# Substitutions in a nanobody designed against an archaeal HEAT repeat protein

The target is a HEAT repeat domain-containing protein from a Candidatus Bathyarchaeota archaeon.

Target sequence: MEKWQEELLELIRNNQFREVVNRAVKIAKETGRYDEVARFLIGAGSGAGCRDEESAIMLIQEAEKIARDATVRDLARRAITVIRS

Starting nanobody, numbered sequentially along the chain: QVQLVESGGGLVQAGGSLRLSCAASGSTSSLHRMGWYRQAPGKERELVAAIKFYSDRTYYADSVKGRFTISRDNAKNTVYLQMNSLKPEDTAVYYCAAARVLGTDDYWGQGTQVTVSS

The two are predicted to dock like this:
Amino acid sequence: MEKWQEELLELIRNNQFREVVNRAVKIAKETGRYDEVARFLIGAGSGAGCRDEESAIMLIQEAEKIARDATVRDLARRAITVIRS
Amino acid sequence: QVQLVESGGGLVQAGGSLRLSCAASGSTSSLHRMGWYRQAPGKERELVAAIKFYSDRTYYADSVKGRFTISRDNAKNTVYLQMNSLKPEDTAVYYCAAARVLGTDDYWGQGTQVTVSS
Repeated sequence: MEKWQEELLELIRNNQFREVVNRAVKIAKETGRYDEVARFLIGAGSGAGCRDEESAIMLIQEAEKIARDATVRDLARRAITVIRS
Repeated sequence: QVQLVESGGGLVQAGGSLRLSCAASGSTSSLHRMGWYRQAPGKERELVAAIKFYSDRTYYADSVKGRFTISRDNAKNTVYLQMNSLKPEDTAVYYCAAARVLGTDDYWGQGTQVTVSS
């Protein structure tokens, strides 16, 4: 697992979801790996690691904003729809 | 892989009650919804009740509203279906189903028979 992924997972374990979002944006800009970071956030928000609907949606909405690939944005939207339904 | 094990089915008189249980085991961390479907002979499988894990929102088919209650154990991936005021038309095989947020297919149990006699 890469260093930035370990950093984000630690923040998730500590329920620091606003910091996850802020740090993920920074990582995407610094590395240029927008769609990788977006996919990571989608996976994290779609797992039991998030405590509730609000936290899950926060991560996945940010993934939608970060993503450059239309397929990744669509994945985020579908996940949000499922979680809210 | 997720495994679903149902229990609690059986034979009961009309007006009676049964409580179904479904325990999920395996890779359960990304489940977002569990629920109950039923299939009577010669009919299509229909959704009876479901519960969302993120919000505890519930869904019920019109035919069971007010009689059936779905609930879950907060600490476990186990859901229950309390079936009250049972009618002969509730006779069916009841299946537990579970879904992941990003999965393509639901997981299914083997089913448990519920038979409601007149």

All structures and binding changes described here are computational predictions, and none has been measured experimentally.

## S29Y, L31I and V101I

Combining S29Y and L31I in CDR1 with V101I in CDR3 is predicted to weaken binding. In the parent sequence, the backbone of nanobody S29 forms a hydrogen bond with that of target A48, L31 has no consistent partner, and V101 rests against target S46, A79, V82 and I83. The mutant cannot be placed reliably on the target, so its contacts cannot show which substitution is responsible. The starting nanobody remains the parent sequence.

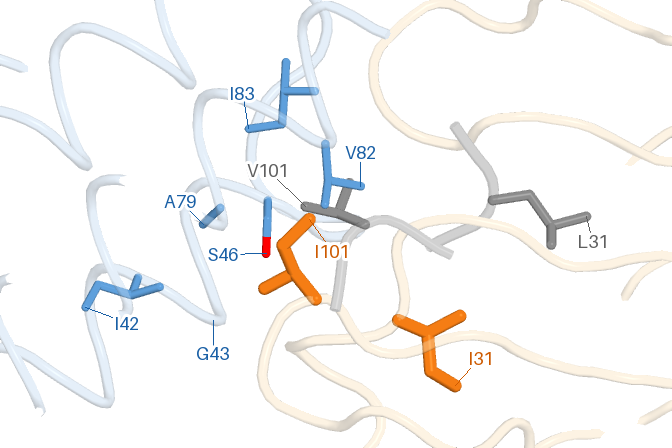
V101I and L31I near target I42, S46, A79 and V82, with old side chains in gray, new ones in orange and target residues in blue. The close-ups each come from a single predicted structure, whose polar contacts are dashed; only those that persist from model to model count as bonds in the text.

## Y54F, R57K and L102M

The mutant carrying Y54F and R57K in CDR2 and L102M in CDR3 is predicted to bind more weakly. Nanobody Y54 originally hydrogen-bonds to the backbone of target G45, S46 and G47, while R57 forms a salt bridge with target E53 and a hydrogen bond to the backbone of target R84. Nanobody L102 lies against target L75 and A79. Phenylalanine lacks tyrosine's hydroxyl and lysine offers fewer hydrogen-bonding directions than arginine, so polar contacts may suffer, although the mutant's placement is too uncertain to confirm this.

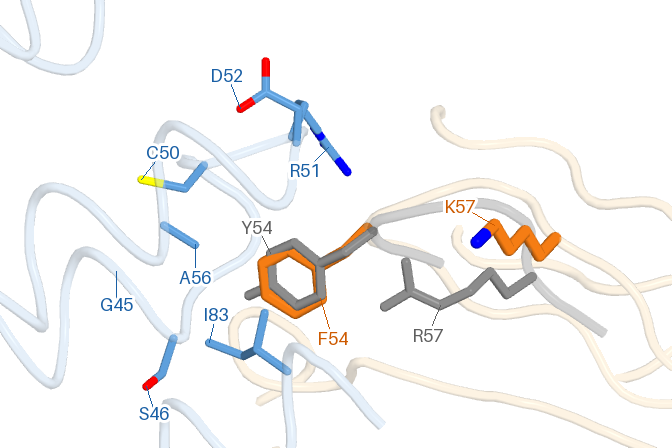
Y54F and R57K beside target G45, S46, D52, A56 and I83.

## H32Y and Y54I

Pairing H32Y in CDR1 with Y54I is predicted to weaken binding. In the parent sequence, H32 touches target V82, and Y54 lies against target D52, E53, A56 and I83. One substitution enlarges a ring, and the other replaces a ring with a branched aliphatic group. No dependable binding mode emerges, and the two effects cannot be separated.

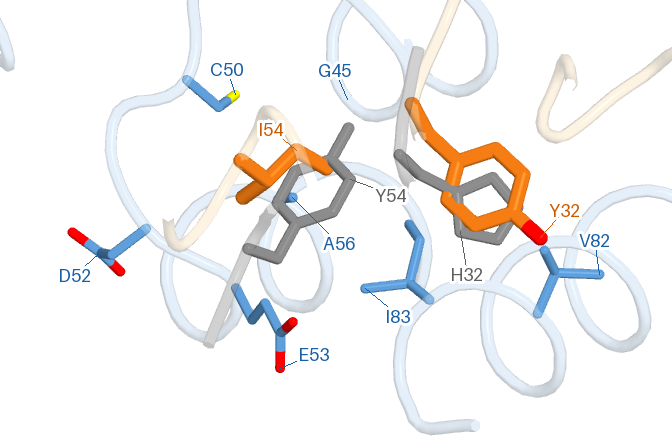
Y54I and H32Y with target D52, E53, A56, V82 and I83.

## S29Y and H32Y

Weaker binding is predicted when S29Y and H32Y are made together. Both add aromatic bulk to CDR1, where the parent sequence meets target A48 through its backbone and target V82 through histidine. The mutant has no well-defined position on the target, leaving the fate of these contacts unknown.

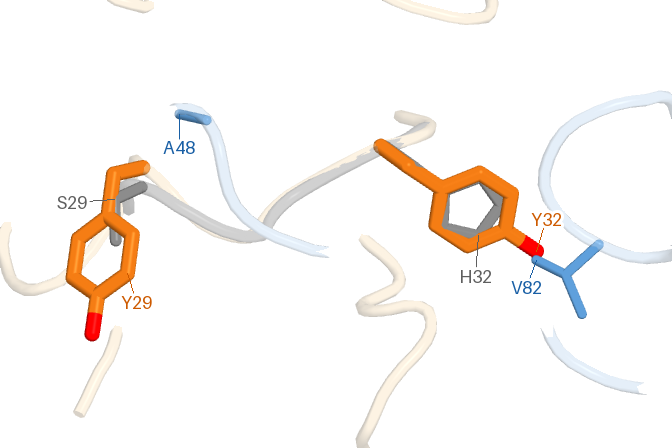
S29Y and H32Y near target A48 and V82, with the mutant superimposed on the pose of the parent sequence.

## H32Y, R57K and V101I

Together, H32Y, R57K and V101I are predicted to weaken binding greatly. Nanobody H32 and V101 both contact target V82 in the parent sequence, and R57 pairs with target E53. Enlarging two neighbours of the same valine while altering the salt bridge might strain this arrangement, but the modelled complex is too uncertain to test the idea. The parent sequence is still the starting nanobody.

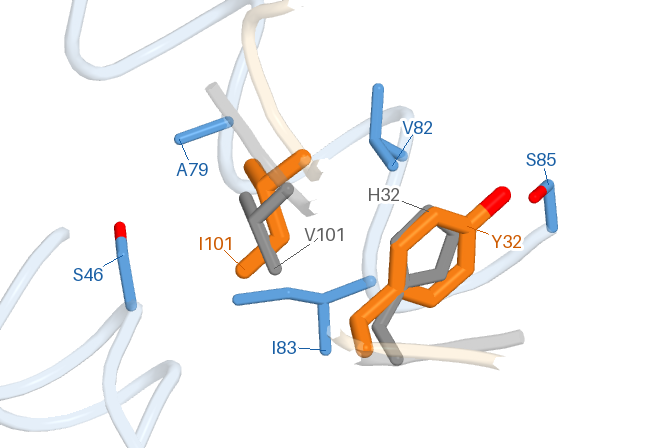
V101I and H32Y around target S46, A79, V82, I83 and S85.

## S29Y, Y54I and R100D

The combination of S29Y, Y54I and the CDR3 substitution R100D is predicted to strengthen binding greatly. Where nanobody S29 made a backbone hydrogen bond, Y29 now lies against target L9, F40, G43 and A44. This helical surface plausibly suits a ring, since glycine and alanine leave room beside larger hydrophobic side chains. Nanobody I54 gives up tyrosine's hydrogen bonds and fits against target S46, D52, E53 and I83. Position 100 makes no consistent contact before or after, so any effect of its charge reversal is unexplained.

The nanobody also shifts as a whole. Its S30, F53 and L102 gain contacts with target G43, A48 and I42, respectively, while R57 loses its salt bridge and V101 loses contact with target V82 and I83. S29Y and Y54I each appear in earlier, unfavorable mutants, so the gain may depend on their pairing, on D100, or on both. All three are carried forward in the new parent sequence.

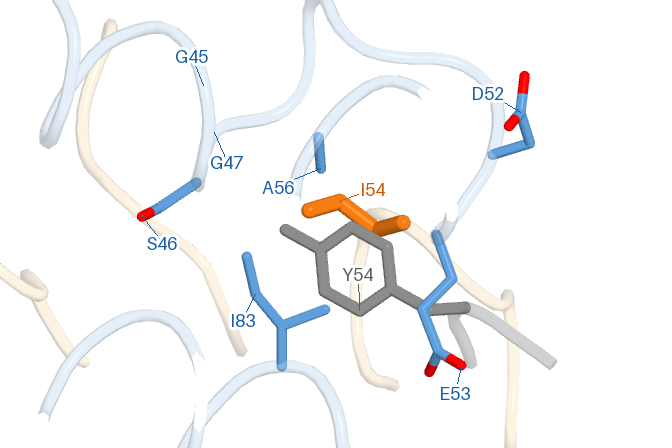
Y54I among target G45, S46, G47, D52, E53 and I83.

## L31V and V101A

Shortening two side chains with L31V and V101A is predicted to weaken binding. Nanobody L31 only grazes target S46, G47 and A48, whereas V31 gains a backbone hydrogen bond to A48. In CDR3, V101 sits against target S46 and A79, but A101 hardly reaches target S46 and L75. The lost packing probably outweighs the new hydrogen bond.

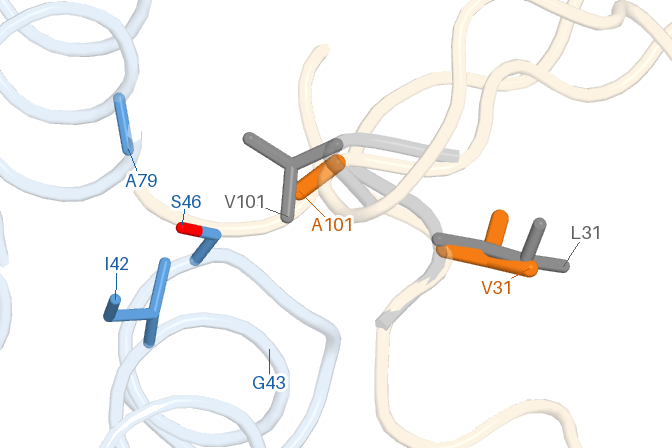
V101A and L31V near target I42, G43, S46 and A79.

## L31H, R57H and L102E

A large loss of binding is predicted for L31H, R57H and L102E. Nanobody L102 covers target I42, G43 and L75. Its replacement, E102, keeps only L75 of these and forms a salt bridge with target R39, which may be poor compensation for bringing a charge to a nonpolar patch. Nanobody H31 stays peripheral, H57 loses arginine's faint contact with target S85, and the unchanged I54 no longer meets target E53.

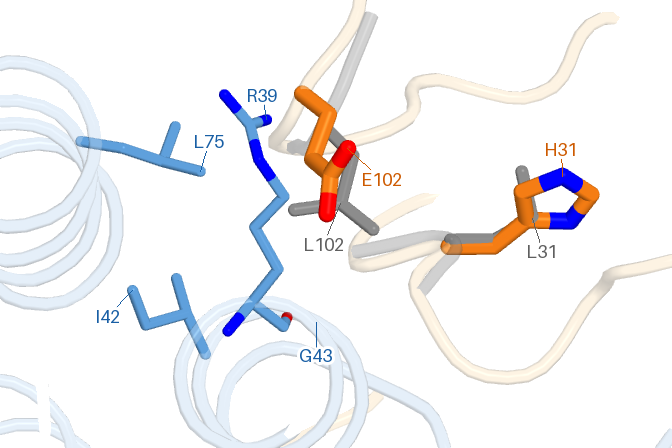
L102E and L31H with target R39, I42, G43 and L75.

## H32F and V101F

Introducing phenylalanine through H32F and V101F is predicted to weaken binding sharply. Nanobody F32 retains histidine's contact with target V82, and F101 reaches beyond target S46 and A79 to I42, L75, R78 and V82. Nanobody L31 and R57 also gain hydrogen bonds to the target backbone, but L102 loses target I42. The large ring at 101 may crowd its neighbour, or the polarity of H32 may matter. A broader set of contacts does not ensure a better prediction.

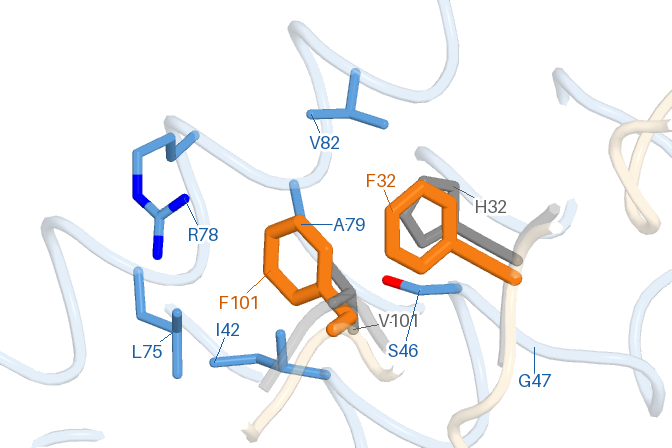
V101F and H32F beside target I42, S46, L75, R78, A79 and V82.

## L31F and L102I

With L31F and L102I, predicted binding is much weaker. Nanobody F31, like leucine, only skims target S46, G47 and A48. Nanobody I102 keeps target G43 but exchanges I42 and L75 for R39. Isoleucine branches closer to the backbone than leucine, which suggests that shape matters here as well as hydrophobicity, although F31 may share the cost.

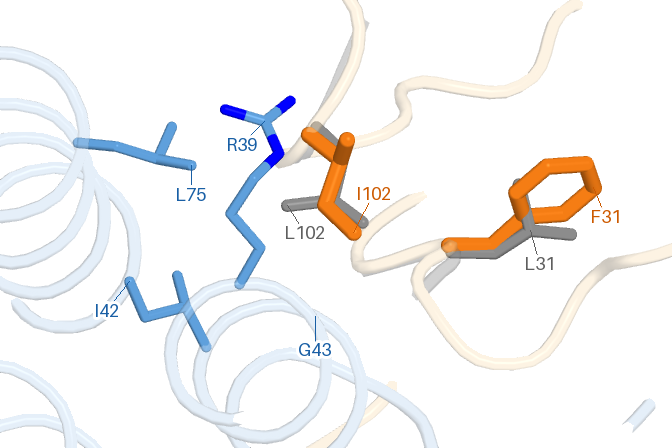
L102I and L31F near target R39, I42, G43 and L75.

## Y29K, F53L and L102S

The substitutions Y29K, F53L and L102S are predicted to weaken binding severely. They remove the nanobody ring that meets target L9 and F40, the ring against target A48, and the leucine over target I42 and L75. The mutant adopts no reliable pose. A charged lysine and a small polar serine are probably poor replacements on these nonpolar surfaces.

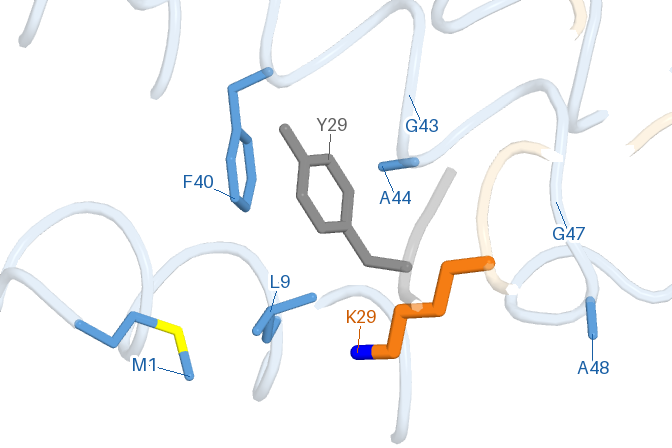
Y29K with target M1, L9, F40, G43 and A44.

## S30G, L31I and V101P

Binding is predicted to weaken markedly with S30G, L31I and V101P. In the parent sequence, S30 contacts target G43, L31 is marginal, and V101 meets target S46 and A79. Glycine loosens a backbone, while proline restricts it and removes an amide hydrogen. Either could reshape its loop, but there is no trustworthy complex to inspect.

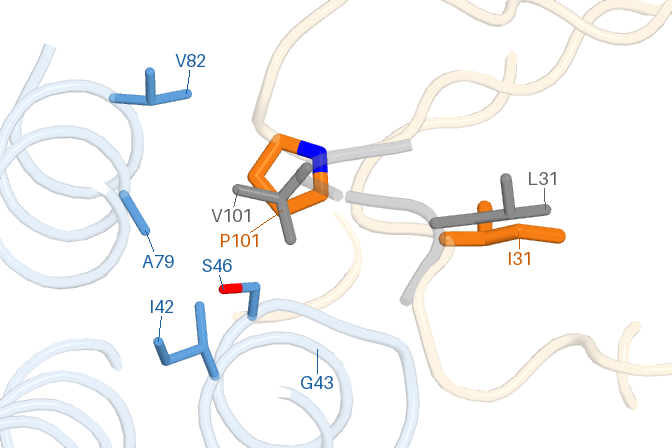
V101P and L31I beside target I42, G43, S46, A79 and V82.

## S30Y, I54L and L102D

The mutant with S30Y, I54L and L102D is expected to bind far more weakly. It puts a bulky ring where nanobody S30 approaches target G43, alters the branching that fits against target S46, D52, E53 and I83, and replaces L102 with a short acid. Its placement is unresolved, although a penalty for aspartate would agree with the earlier result for the E102 mutant.

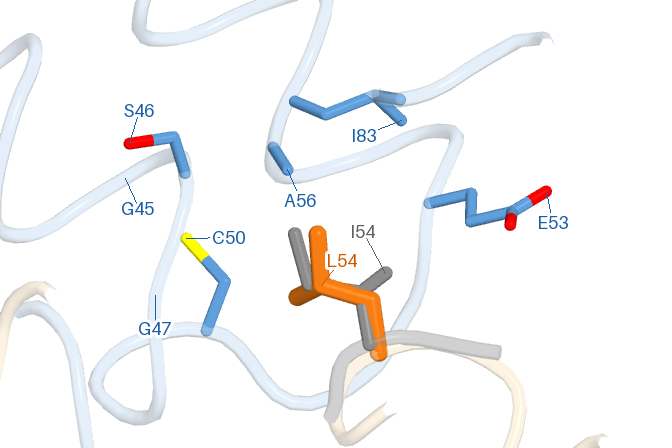
I54L among target G45, S46, E53, A56 and I83.

## L31F and L102F

Making L31F alongside L102F is predicted to weaken binding. Nanobody F31 remains marginal, F102 preserves leucine's contacts with target I42, G43 and L75, and V101 gains target V82. These contacts do not explain the decline. It is smaller than with L31F and L102I, however, so in the F31 background phenylalanine is better tolerated at 102 than isoleucine, perhaps because it still covers the nonpolar patch.

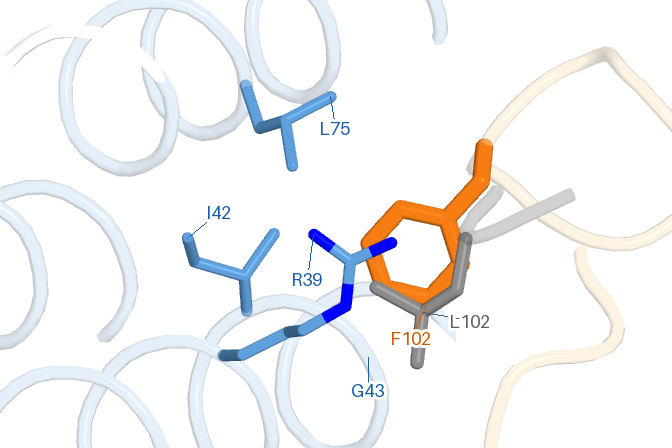
L102F with target R39, I42, G43 and L75.

## K52L and I54Y

In CDR2, K52L and the reversion I54Y are predicted to weaken binding substantially. Nanobody K52 hydrogen-bonds to the backbone of target V82, I83 and S85, where a helix ends and exposed carbonyls suit a positively charged amine. A leucine side chain cannot make such bonds, and tyrosine may fit the shifted interface less well than I54. Without a credible pose, both explanations remain tentative.

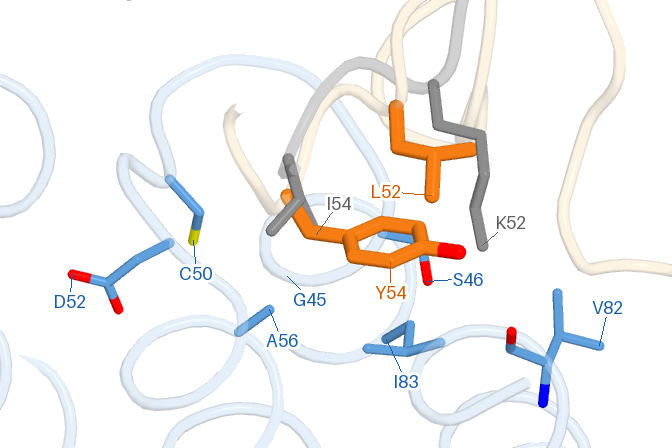
I54Y and K52L near target G45, S46, D52, V82 and I83.

## L31I and V101I

The pair L31I and V101I is predicted to strengthen binding. Nanobody I31 still only brushes target S46, G47 and A48. Nanobody I101 keeps valine's contacts with target S46 and A79 and adds I42 and V82, while R57 gains a hydrogen bond to the backbone of target S85. The extra carbon at 101 plausibly fills space between the target helices, although its effect is not isolated from that of I31. Both substitutions also occur in the unfavorable first mutant, which lacks I54 and D100, suggesting that their value depends on context. Here both are kept.

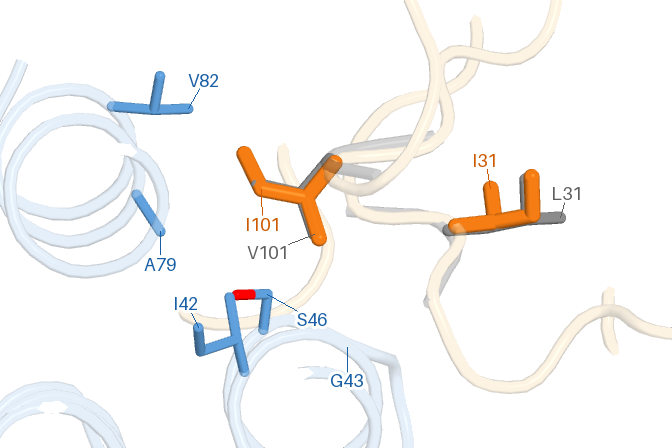
V101I and L31I with target I42, G43, S46, A79 and V82.

## S29Y, L31I, Y54I, R100D and V101I together

The best design overall carries these five substitutions. It has a confidently modelled interface and is predicted to bind much more strongly than the starting nanobody.

Final sequence: QVQLVESGGGLVQAGGSLRLSCAASGSTYSIHRMGWYRQAPGKERELVAAIKFISDRTYYADSVKGRFTISRDNAKNTVYLQMNSLKPEDTAVYYCAAADILGTDDYWGQGTQVTVSS

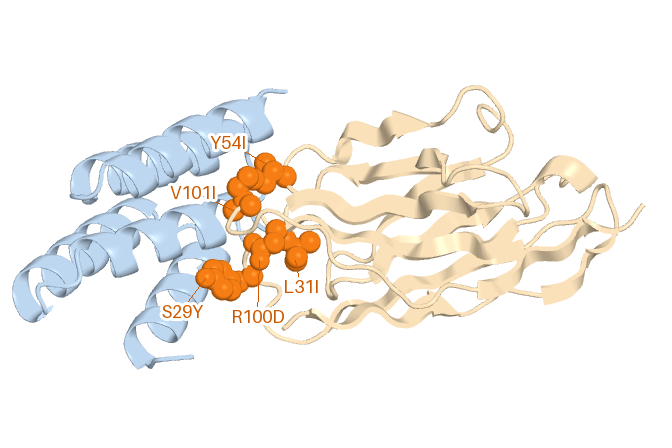
The final complex, with the target in pale blue, the nanobody in pale orange and side chains that differ from the start as orange spheres.

The predictions favor closely fitted hydrophobic side chains along the target helices. On the nanobody, these are tyrosine at 29 against target M1, L9, F40, G43 and A44, isoleucine at 101 against target I42, S46, A79 and V82, and leucine at 102 against target I42 and G43. Nanobody S30 and H32 support them by contacting target G43 and V82, respectively, whereas positions 31 and 100 offer little direct contact.

In CDR2, the favored design places F53 on target A48 and I54 against target S46, D52, E53 and I83. Basic side chains address the target's C-terminus: nanobody K52 hydrogen-bonds to target V82 and S85, and in the final model R57 reaches the backbone of target S85 and forms a salt bridge with target E53.

The predictions disfavor mutants with charged or small polar residues at 102, with alanine, proline or phenylalanine at 101, with larger rings at 32, or with Y29 or K52 replaced. Because every mutant combines substitutions, these preferences are best supported in the combinations modelled here.